Nanobody designs against small ribosomal subunit protein uS17m

The target was the small ribosomal subunit protein uS17m from Schizosaccharomyces.

Target sequence: MKLNYVGIVISRAMPKTAKVRVAKEKFHPVVKKYVTQYQNYMVQDDLNCNVGDAVTIQPCRPRSATKRFEIIKILSTANRMSPASEISKE

Starting nanobody, numbered sequentially along the chain like the target: QVQLQESGGGLVQPGGSLRLSCAASGSSLDNTFLGWYRQAPGKQREPVAISISDYDLMYAEPVKGRFTISRDNAQNKVYLQMNSLKPEDTAVYYCWLLNYLYAEDSWGQGTQVTVSS

Here is the predicted structure of the unmutated complex.
Amino acid sequence: MKLNYVGIVISRAMPKTAKVRVAKEKFHPVVKKYVTQYQNYMVQDDLNCNVGDAVTIQPCRPRSATKRFEIIKILSTANRMSPASEISKE
Amino acid sequence: QVQLQESGGGLVQPGGSLRLSCAASGSSLDNTFLGWYRQAPGKQREPVAISISDYDLMYAEPVKGRFTISRDNAQNKVYLQMNSLKPEDTAVYYCWLLNYLYAEDSWGQGTQVTVSS
Repeated sequence: MKLNYVGIVISRAMPKTAKVRVAKEKFHPVVKKYVTQYQNYMVQDDLNCNVGDAVTIQPCRPRSATKRFEIIKILSTANRMSPASEISKE
Repeated sequence: QVQLQESGGGLVQPGGSLRLSCAASGSSLDNTFLGWYRQAPGKQREPVAISISDYDLMYAEPVKGRFTISRDNAQNKVYLQMNSLKPEDTAVYYCWLLNYLYAEDSWGQGTQVTVSS
């Protein structure tokens, strides 16, 4: 079973590589409720996504020491952006 | 399905301020990424501000320090406070919501913001 995540592309510093910030639900055994957990993944980006795009990622064969996921779908319909439209991380 | 409706656009002089609102109906804002995009005539739609969480916010470089995205979960509303407006901010502004549990997004119809002397 493949485990797909949804996240936002937060940077694209290297060719065909994106950093994606993923939101997950995780059961917290102490509080005994589901909480949202956020995690950054370095992913293979063969779709040439832009910073700010919402994407679905899935596990893939390792492409490097850190790239074990790939983008499979762009969920937002935003057009490609010029470098001057890059979203700043805070 | 979530329905989004923007409001608060209009004509403003350079240096002025506007506050855009986006009313969400059909669901809560829980488990969502939220954002504001804009599209100027003849240009591609671009992200302006994205709220990944209450504390994890992203802004486009041209608007950083001038625009603030926020949400009010009790009223099911998303806001964009726009200060120190410039003519290059002229665009149609779209509210965007993505429920990341279902991988479903929604777009509003847009509200026109015009910054002109």

All structures and outcomes described here were computed, and none was measured in an experiment.

The first trial made the binder substitutions Asn31→Lys + Leu57→Thr, and predicted affinity was essentially unchanged. In CDR1, Asn31 had hydrogen-bonded to the target's Glu25. The positively charged lysine formed a salt bridge with that glutamate and a hydrogen bond to the target's Thr36, while position 57 in CDR2 made no lasting contact either way. The binder also moved, bringing its Ile50 against the target's Ile8. The new contacts brought no net gain, so the starting design remained the running best.

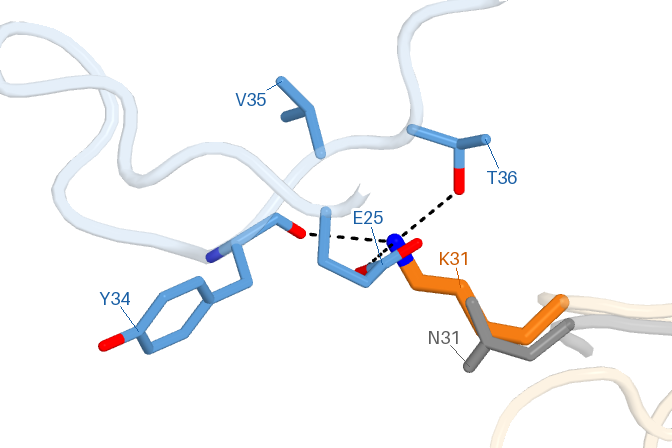
Asn31→Lys beside the target's Glu25 and Thr36, with the old side chain in gray, the new one in orange and target residues in blue. Dashes in these pictures mark polar contacts in a single prediction; only those that persist from model to model count as bonds in the text.

Tyr55→Arg + Leu57→Thr + Tyr59→Ile + Tyr100→Trp came next and gave a higher predicted affinity. Tyr100 in CDR3 had rested on the target's Val6 and Ala23 and hydrogen-bonded to Thr36. Tryptophan gave up that bond, but its larger ring system extended the coverage to Lys24, Glu25 and Thr36. In CDR2, the outgoing tyrosines had only grazed the target's Glu90 and Ile87, and none of the new residues held a contact in this model. The broader coverage by Trp100 was the likeliest source of the gain, though it was not isolated. All four substitutions entered the running best.

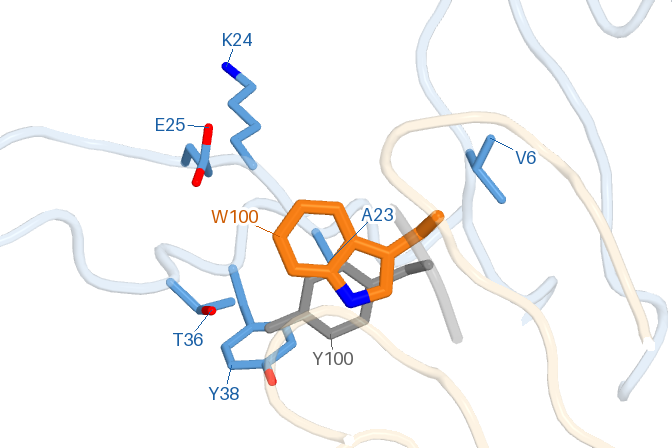
Tyr100→Trp with the target's Val6, Ala23, Lys24, Glu25, Thr36 and Tyr38.

The combination Phe33→Trp + Thr57→Gln + Trp96→Phe + Leu101→Asp scored far below the running best and was dropped. Phe33 in CDR1 had covered a nonpolar target patch made of Val6, Gly7, Ile8 and Ala23. In CDR3, Trp96 had lain against the target's Ala54 and Ser76, and Leu101 against Glu25. The variant could not be placed reliably. Resizing both rings and putting an acid beside Glu25 were plausible causes, but no new contacts could be read to check them.

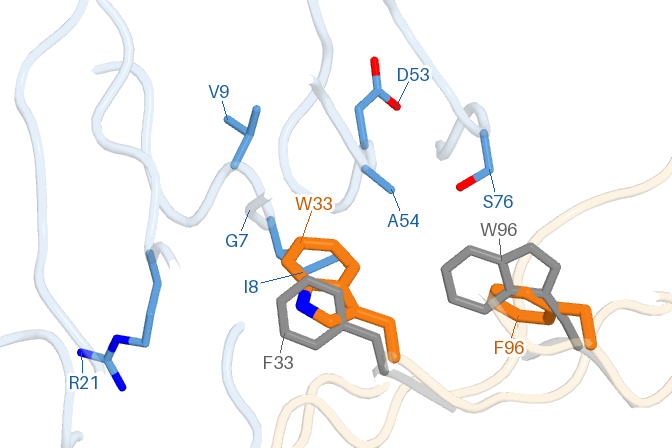
Phe33→Trp and Trp96→Phe, overlaid on the earlier design's pose, near the target's Gly7, Ile8, Ala54 and Ser76.

With Asn31→Tyr + Trp100→Tyr, predicted affinity was lower. Asn31 by now only brushed the target's Glu25 and Thr36, and its replacement leaned on Glu25. Tyr100 recovered the hydrogen bond to Thr36 but no longer reached Lys24 or Glu25. This suggested that broad coverage at position 100 was worth more than the hydrogen bond, although Tyr31 may have shared the blame. Neither substitution was kept.

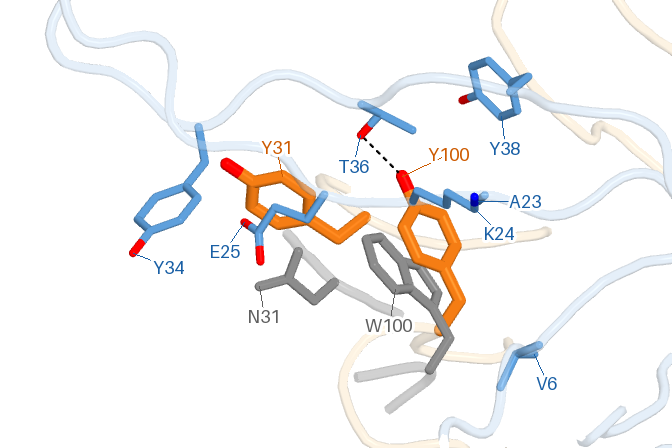
Trp100→Tyr and Asn31→Tyr around the target's Ala23, Lys24, Glu25 and Thr36.

The set Phe33→Val + Arg55→Lys + Trp100→Tyr + Leu101→Trp was predicted to be very harmful. It shrank both rings that had covered the target's Val6 and Ala23, and put a bulky residue where Leu101 had met Glu25. Arg55 had no persistent contact to lose. No dependable binding arrangement emerged, so the loss of nonpolar coverage remained only a possible explanation. The running best stood.

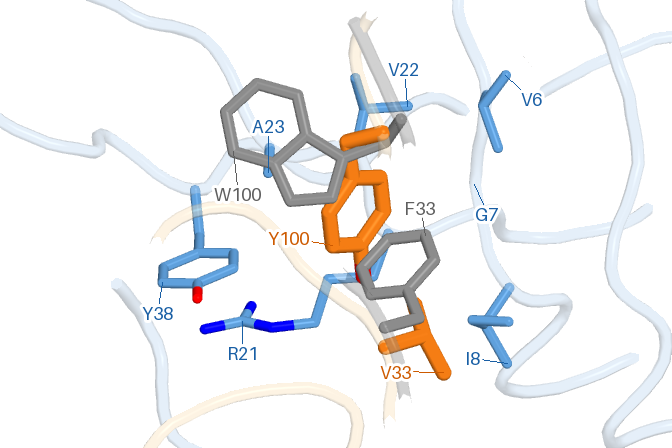
Trp100→Tyr and Phe33→Val by the target's Val6, Gly7, Ile8 and Ala23.

Ile50→Val + Trp96→Asn scored below the running best and was also set aside. Ile50 in CDR2 had touched the target's Gly52, whereas valine touched Ile8. The small, polar Asn96 lost the tryptophan's contacts with the target's Ala54 and Ser76 and found no others. Since position 50 merely changed partners, removing the ring at 96 seemed the more probable cost.

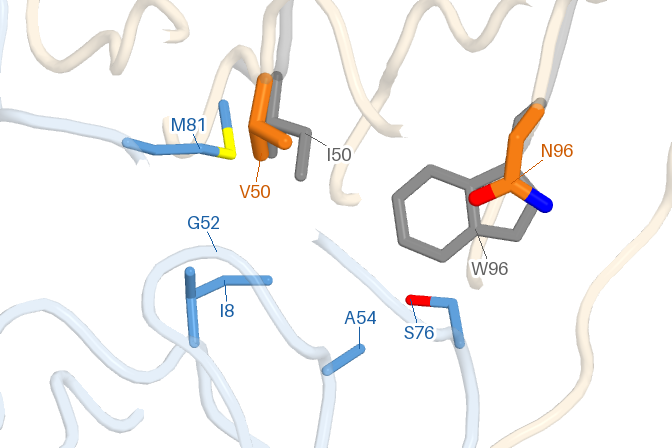
Ile50→Val and Trp96→Asn with the target's Ile8, Gly52, Ala54 and Ser76.

Predicted affinity was higher after Ser28→Asp + Asn31→Lys, both in CDR1. Lys31 replaced the asparagine's glancing contact by lying along the target's Glu25 and forming a salt bridge with it. Position 28 stayed clear of the target. Charge pairing was a reasonable explanation, but the same bridge had brought no net gain in the first trial, so any benefit may have depended on the surrounding residues, including Asp28. Both substitutions joined the running best.

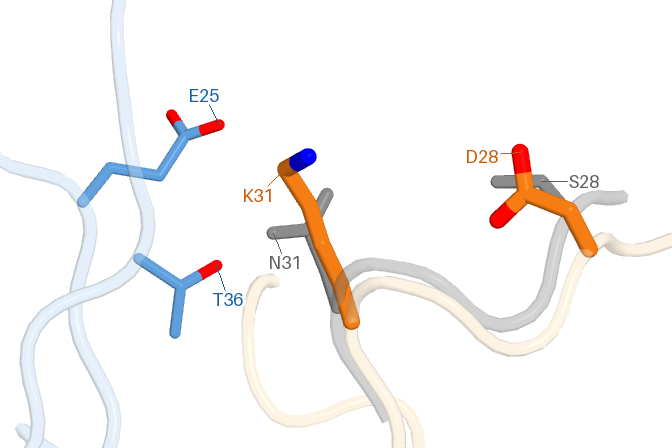
Asn31→Lys and Ser28→Asp, shown with the target's Glu25 and Thr36.

For Phe33→Leu + Ile50→Phe + Ile59→Leu + Trp100→Leu, predicted affinity was far lower. In the updated running best, Ile50 sat against the target's Met81, while Ile59 touched Ala84 and shared a backbone hydrogen bond with Ser82. The variant altered both positions and removed both rings over the target's Val6 and Ala23. Leucine is hydrophobic but lacks a broad, flat face, which may have mattered. The modelled complex was too uncertain to tell, and the set was discarded.

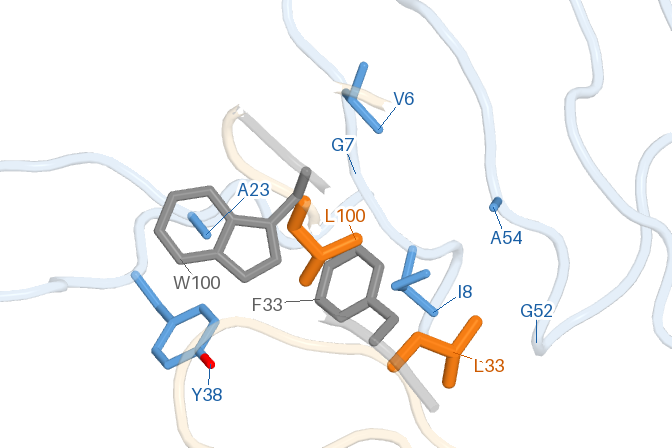
Trp100→Leu and Phe33→Leu near the target's Val6, Gly7, Ile8 and Ala23.

Phe33→Asn + Thr57→Val + Trp96→Phe + Leu101→Ile scored far below the running best and was not adopted. It put a polar amide at the nonpolar patch Phe33 had covered, shrank the ring by the target's Ala54 and Ser76, and reshaped the side chain by Glu25. Thr57 now shared a backbone hydrogen bond with the target's Ala84, which valine could in principle also make. Asn33 looked the poorest chemical match, but without a trustworthy placement that was conjecture.

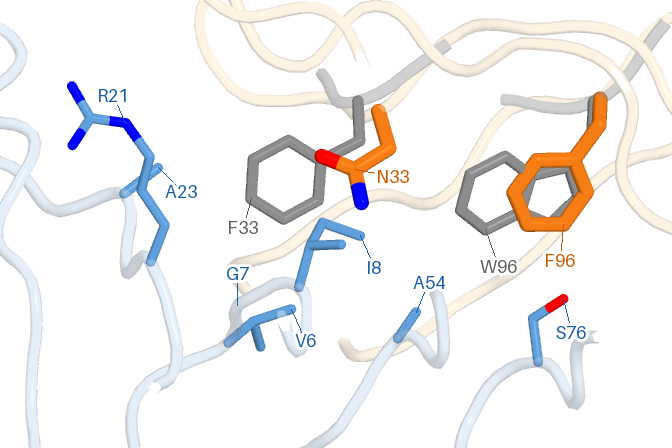
Phe33→Asn and Trp96→Phe, superimposed on the earlier design's pose, with the target's Val6, Ile8, Ala23, Ala54 and Ser76.

The trial of Phe33→Tyr + Ser53→Trp + Ile59→Val + Asp105→Arg gave a much lower predicted affinity. The binder settled differently. Tyr33 kept the target's Ile8 but left Val6, Gly7 and Ala23 for Ala54, Ser76 and a hydrogen bond to the Gly52 backbone. Ser53 in CDR2 had touched only the target's Tyr38, whereas tryptophan also spread over Ile8, Arg21 and Ala23, and the binder's Ile52 lost Arg21 and Tyr38. Val59 kept the backbone bond but lost Ala84, and Arg105 in CDR3 bonded to the backbone of the target's Leu75. The bulky Trp53 may have displaced better-fitting neighbors. Nothing was carried forward.

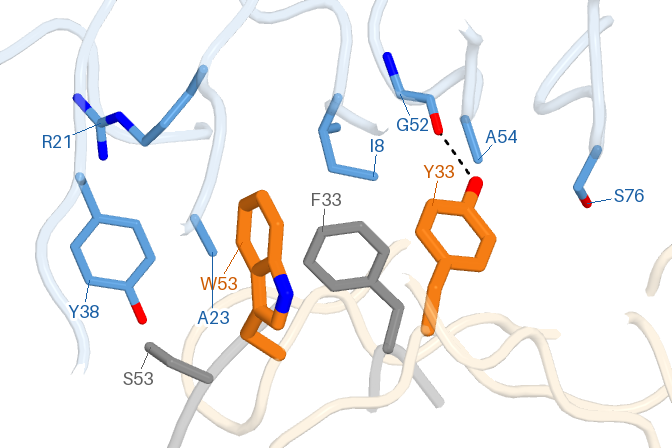
Phe33→Tyr and Ser53→Trp among the target's Ile8, Arg21, Ala23, Tyr38 and Gly52.

The pair Phe33→Tyr + Trp100→Gln was predicted to be strongly harmful and was rejected. Here Tyr33 preserved the phenylalanine's contacts and added hydrogen bonds to the target backbone at Val6 and Ala23. Gln100, however, retained only Ala23 from the tryptophan's wide footprint. The binder's Trp96 also lost Ser76, and its Leu101 lost Glu25. The contacts pointed mainly to the loss of Trp100, though a cost from burying the tyrosine hydroxyl could not be excluded.

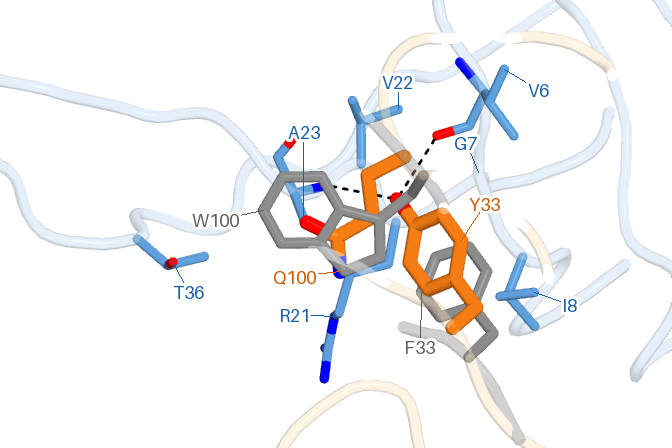
Phe33→Tyr and Trp100→Gln with the target's Val6, Gly7, Ile8, Ala23 and Thr36.

Phe33→Val + Ser53→Val + Met58→Arg + Asp105→Glu scored well below the running best, by a large margin, and was dropped. Met58 in CDR2 had nestled among the target's Ile10, Gly52, Met81, Ser82 and Pro83, a largely nonpolar setting that would be expected to disfavor arginine. The variant also removed the Phe33 ring and changed the residues beside the target's Tyr38 and Leu75. Its position on the target was unresolved, so these effects could not be separated.

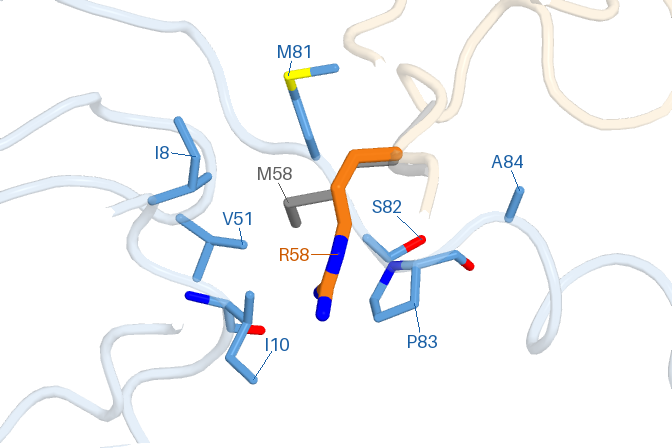
Met58→Arg, laid onto the earlier design's pose, near the target's Ile10, Met81, Ser82 and Pro83.

Leu29→Phe + Thr32→Val + Tyr102→Thr + Asp105→Ser raised the predicted affinity. None of these CDR1 and CDR3 positions held a lasting target contact afterward, and beforehand only Asp105 had skimmed the target's Leu75. The visible gain lay in CDR2, where the binder's Asp56 now met the target's Ile87 and hydrogen-bonded to both the backbone and side chain of Ser88. An indirect effect on loop shape was possible, but the contacts did not show which substitution was responsible. All four were taken into the running best.

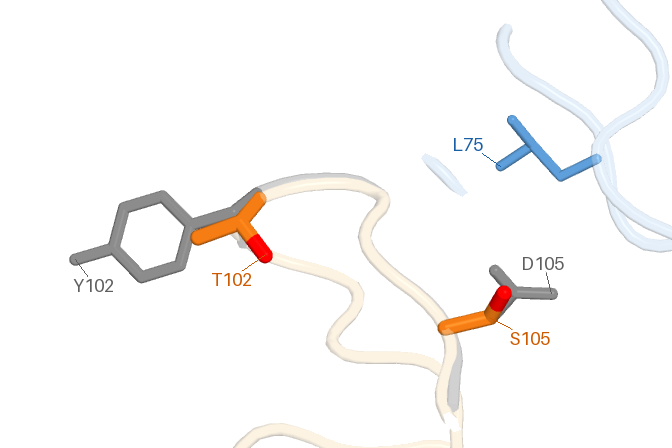
Asp105→Ser and Tyr102→Thr, shown with the target's Leu75.

Predicted affinity was much lower with Asp30→Asn + Phe33→Met + Ile50→Val + Ile59→Phe. Met33 still reached the target's Ile8 and Ala23 but left Val6 and Gly7 uncovered. Val50 moved from Met81 to Ile8, Phe59 lost the hold on Ser82 and Ala84, and Asn30 gave up a faint touch on Thr36. The binder's Asp56 also let go of Ile87 and Ser88. Both the nonpolar patch and the grip on the target's C-terminal stretch thus appeared to suffer, and the running best was retained.

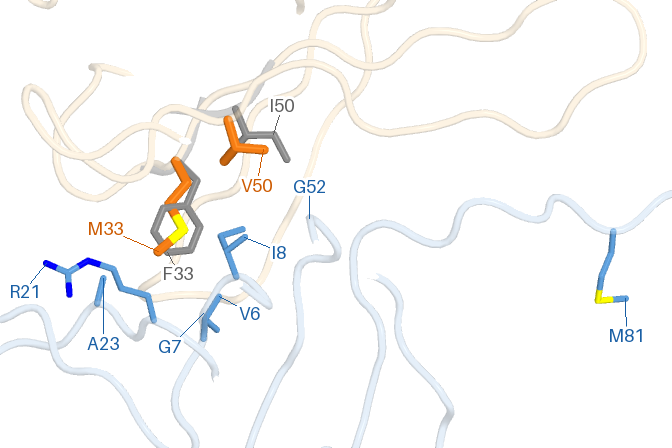
Phe33→Met and Ile50→Val near the target's Val6, Gly7, Ile8, Ala23 and Met81.

The CDR2 set Ser53→Asp + Arg55→Thr + Asp56→Gly + Thr57→Asn was predicted to be harmful. Asp56 had formed a salt bridge with the target's Arg21 as well as holding Ile87 and Ser88, whereas glycine kept only a trace of the Ile87 contact. Asp53 took over the bridge and stayed against the target's Tyr38, which the binder's Ile52 lost. Thr55 exchanged the arginine's hydrogen bond to Ser88 for one from its own backbone to Ser85, and Asn57 preserved the backbone bond to Ala84. Moving the acid apparently did not make up for releasing Ser88, and the set was not kept.

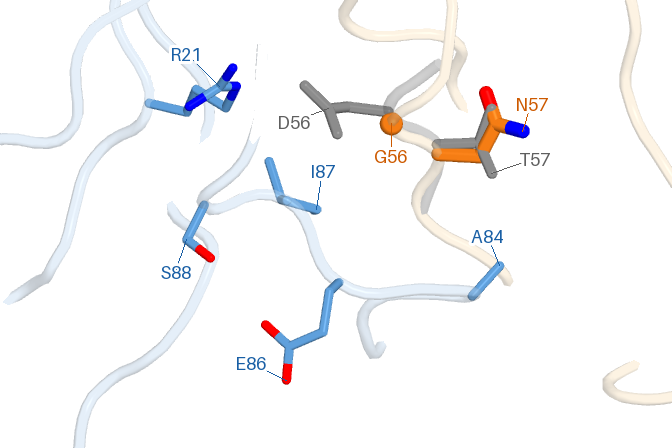
Thr57→Asn and Asp56→Gly with the target's Arg21, Ala84, Ile87 and Ser88.

Asp56→Ser + Met58→Ile + Ile59→Tyr + Trp100→Ile scored far below the running best. Ser56 made only a hydrogen bond to the target's Arg21, losing the charge pair and the hold on Ile87 and Ser88. Ile58 kept Ile10 but not Ser82 or Pro83, Tyr59 left Ser82 and Ala84, and Ile100 touched only Ala23. The binder shifted away from the target's Ala78 and Met81. New hydrogen bonds from its Lys31 to Thr36 and its framework Tyr37 to the Gly52 backbone seemingly could not offset such widespread losses, and the variant was discarded.

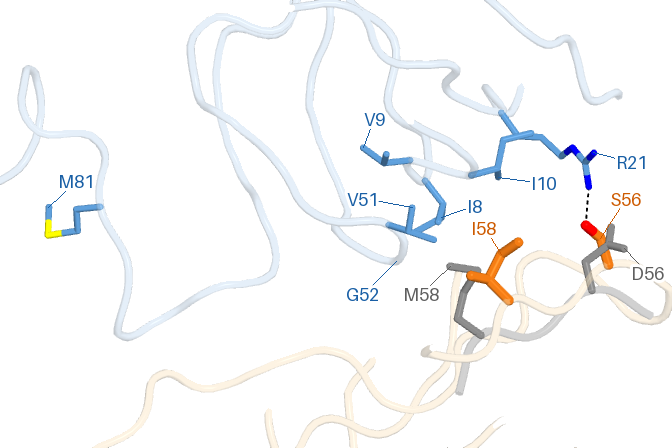
Met58→Ile and Asp56→Ser near the target's Ile8, Ile10, Arg21 and Met81.

With Asp30→Glu + Phe33→Trp + Ile52→Gly + Arg55→Lys, predicted affinity was far lower. Ile52 in CDR2 had filled the space by the target's Ile8, Arg21 and Tyr38, and glycine left only a backbone hydrogen bond to Tyr38. Trp33 moved toward that space, gaining Arg21, Val22 and Tyr38 but abandoning Val6 and Gly7. Lys55 lost the bond to Ser88, and Glu30 made no contact. The binder repositioned, pulling its Ile50 off Met81 and loosening Asp56 from Arg21 and Ile87. The larger ring apparently could not serve both sites, and none of these substitutions was kept.

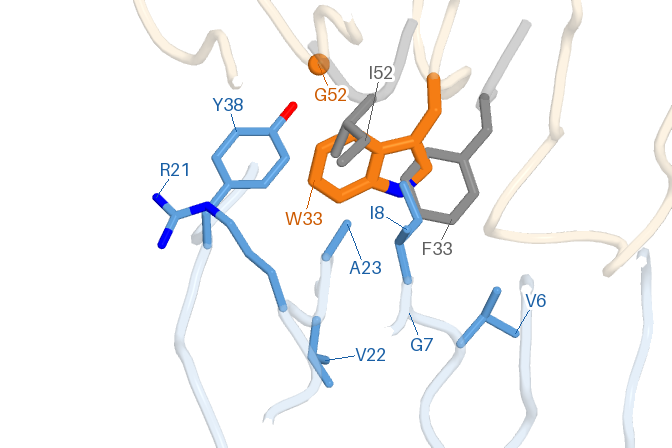
Phe33→Trp and Ile52→Gly among the target's Val6, Gly7, Ile8, Arg21 and Tyr38.

The best design overall came from the thirteenth trial. It had a confidently modelled interface and a far higher predicted affinity than the start, and it carried Ser28→Asp + Leu29→Phe + Asn31→Lys + Thr32→Val + Tyr55→Arg + Leu57→Thr + Tyr59→Ile + Tyr100→Trp + Tyr102→Thr + Asp105→Ser.

Final nanobody: QVQLQESGGGLVQPGGSLRLSCAASGSDFDKVFLGWYRQAPGKQREPVAISISDRDTMIAEPVKGRFTISRDNAQNKVYLQMNSLKPEDTAVYYCWLLNWLTAESSWGQGTQVTVSS

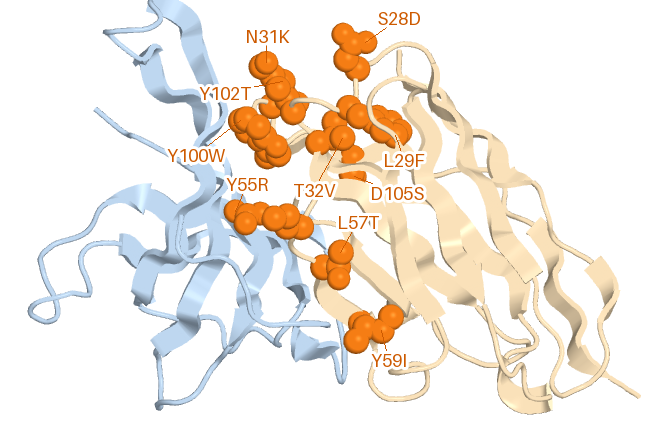
The whole final complex, with the target in pale blue, the binder in pale orange and side chains that differ from the start as orange spheres.

Taken together, the predictions favored broad aromatic coverage of the target strands around Val6, Ile8 and Ala23. That meant Phe at binder position 33 and Trp at 100, whose ring extended to Lys24, Glu25 and Thr36. Every variant that replaced either scored lower, though always alongside other substitutions. The favored designs also kept hydrophobic side chains around this core: Ile52 at the target's Ile8, Arg21 and Tyr38, Met58 at Ile10 and Pro83, Trp96 at Ala54, and Leu98 at Leu75. Complementary charges flanked it, with Asp56 at the target's Arg21 and, less conclusively, Lys31 at Glu25.

The predictions also favored holding the target's C-terminal stretch. The binder's Thr57, Ile59 and framework Glu61 paired backbone to backbone with the target's Ala84, Ser82 and Arg80, while Ile50 met Met81, and Arg55 and Asp56 bonded to Ser88. They argued against smaller side chains at 52, 96 or 100, bulk at 53, an aromatic at 59, a charge at 58 and removal of the acid at 56, with the caveat that none of these was tried alone. New hydrogen bonds did not rescue the predicted affinity of variants that gave up established nonpolar contacts.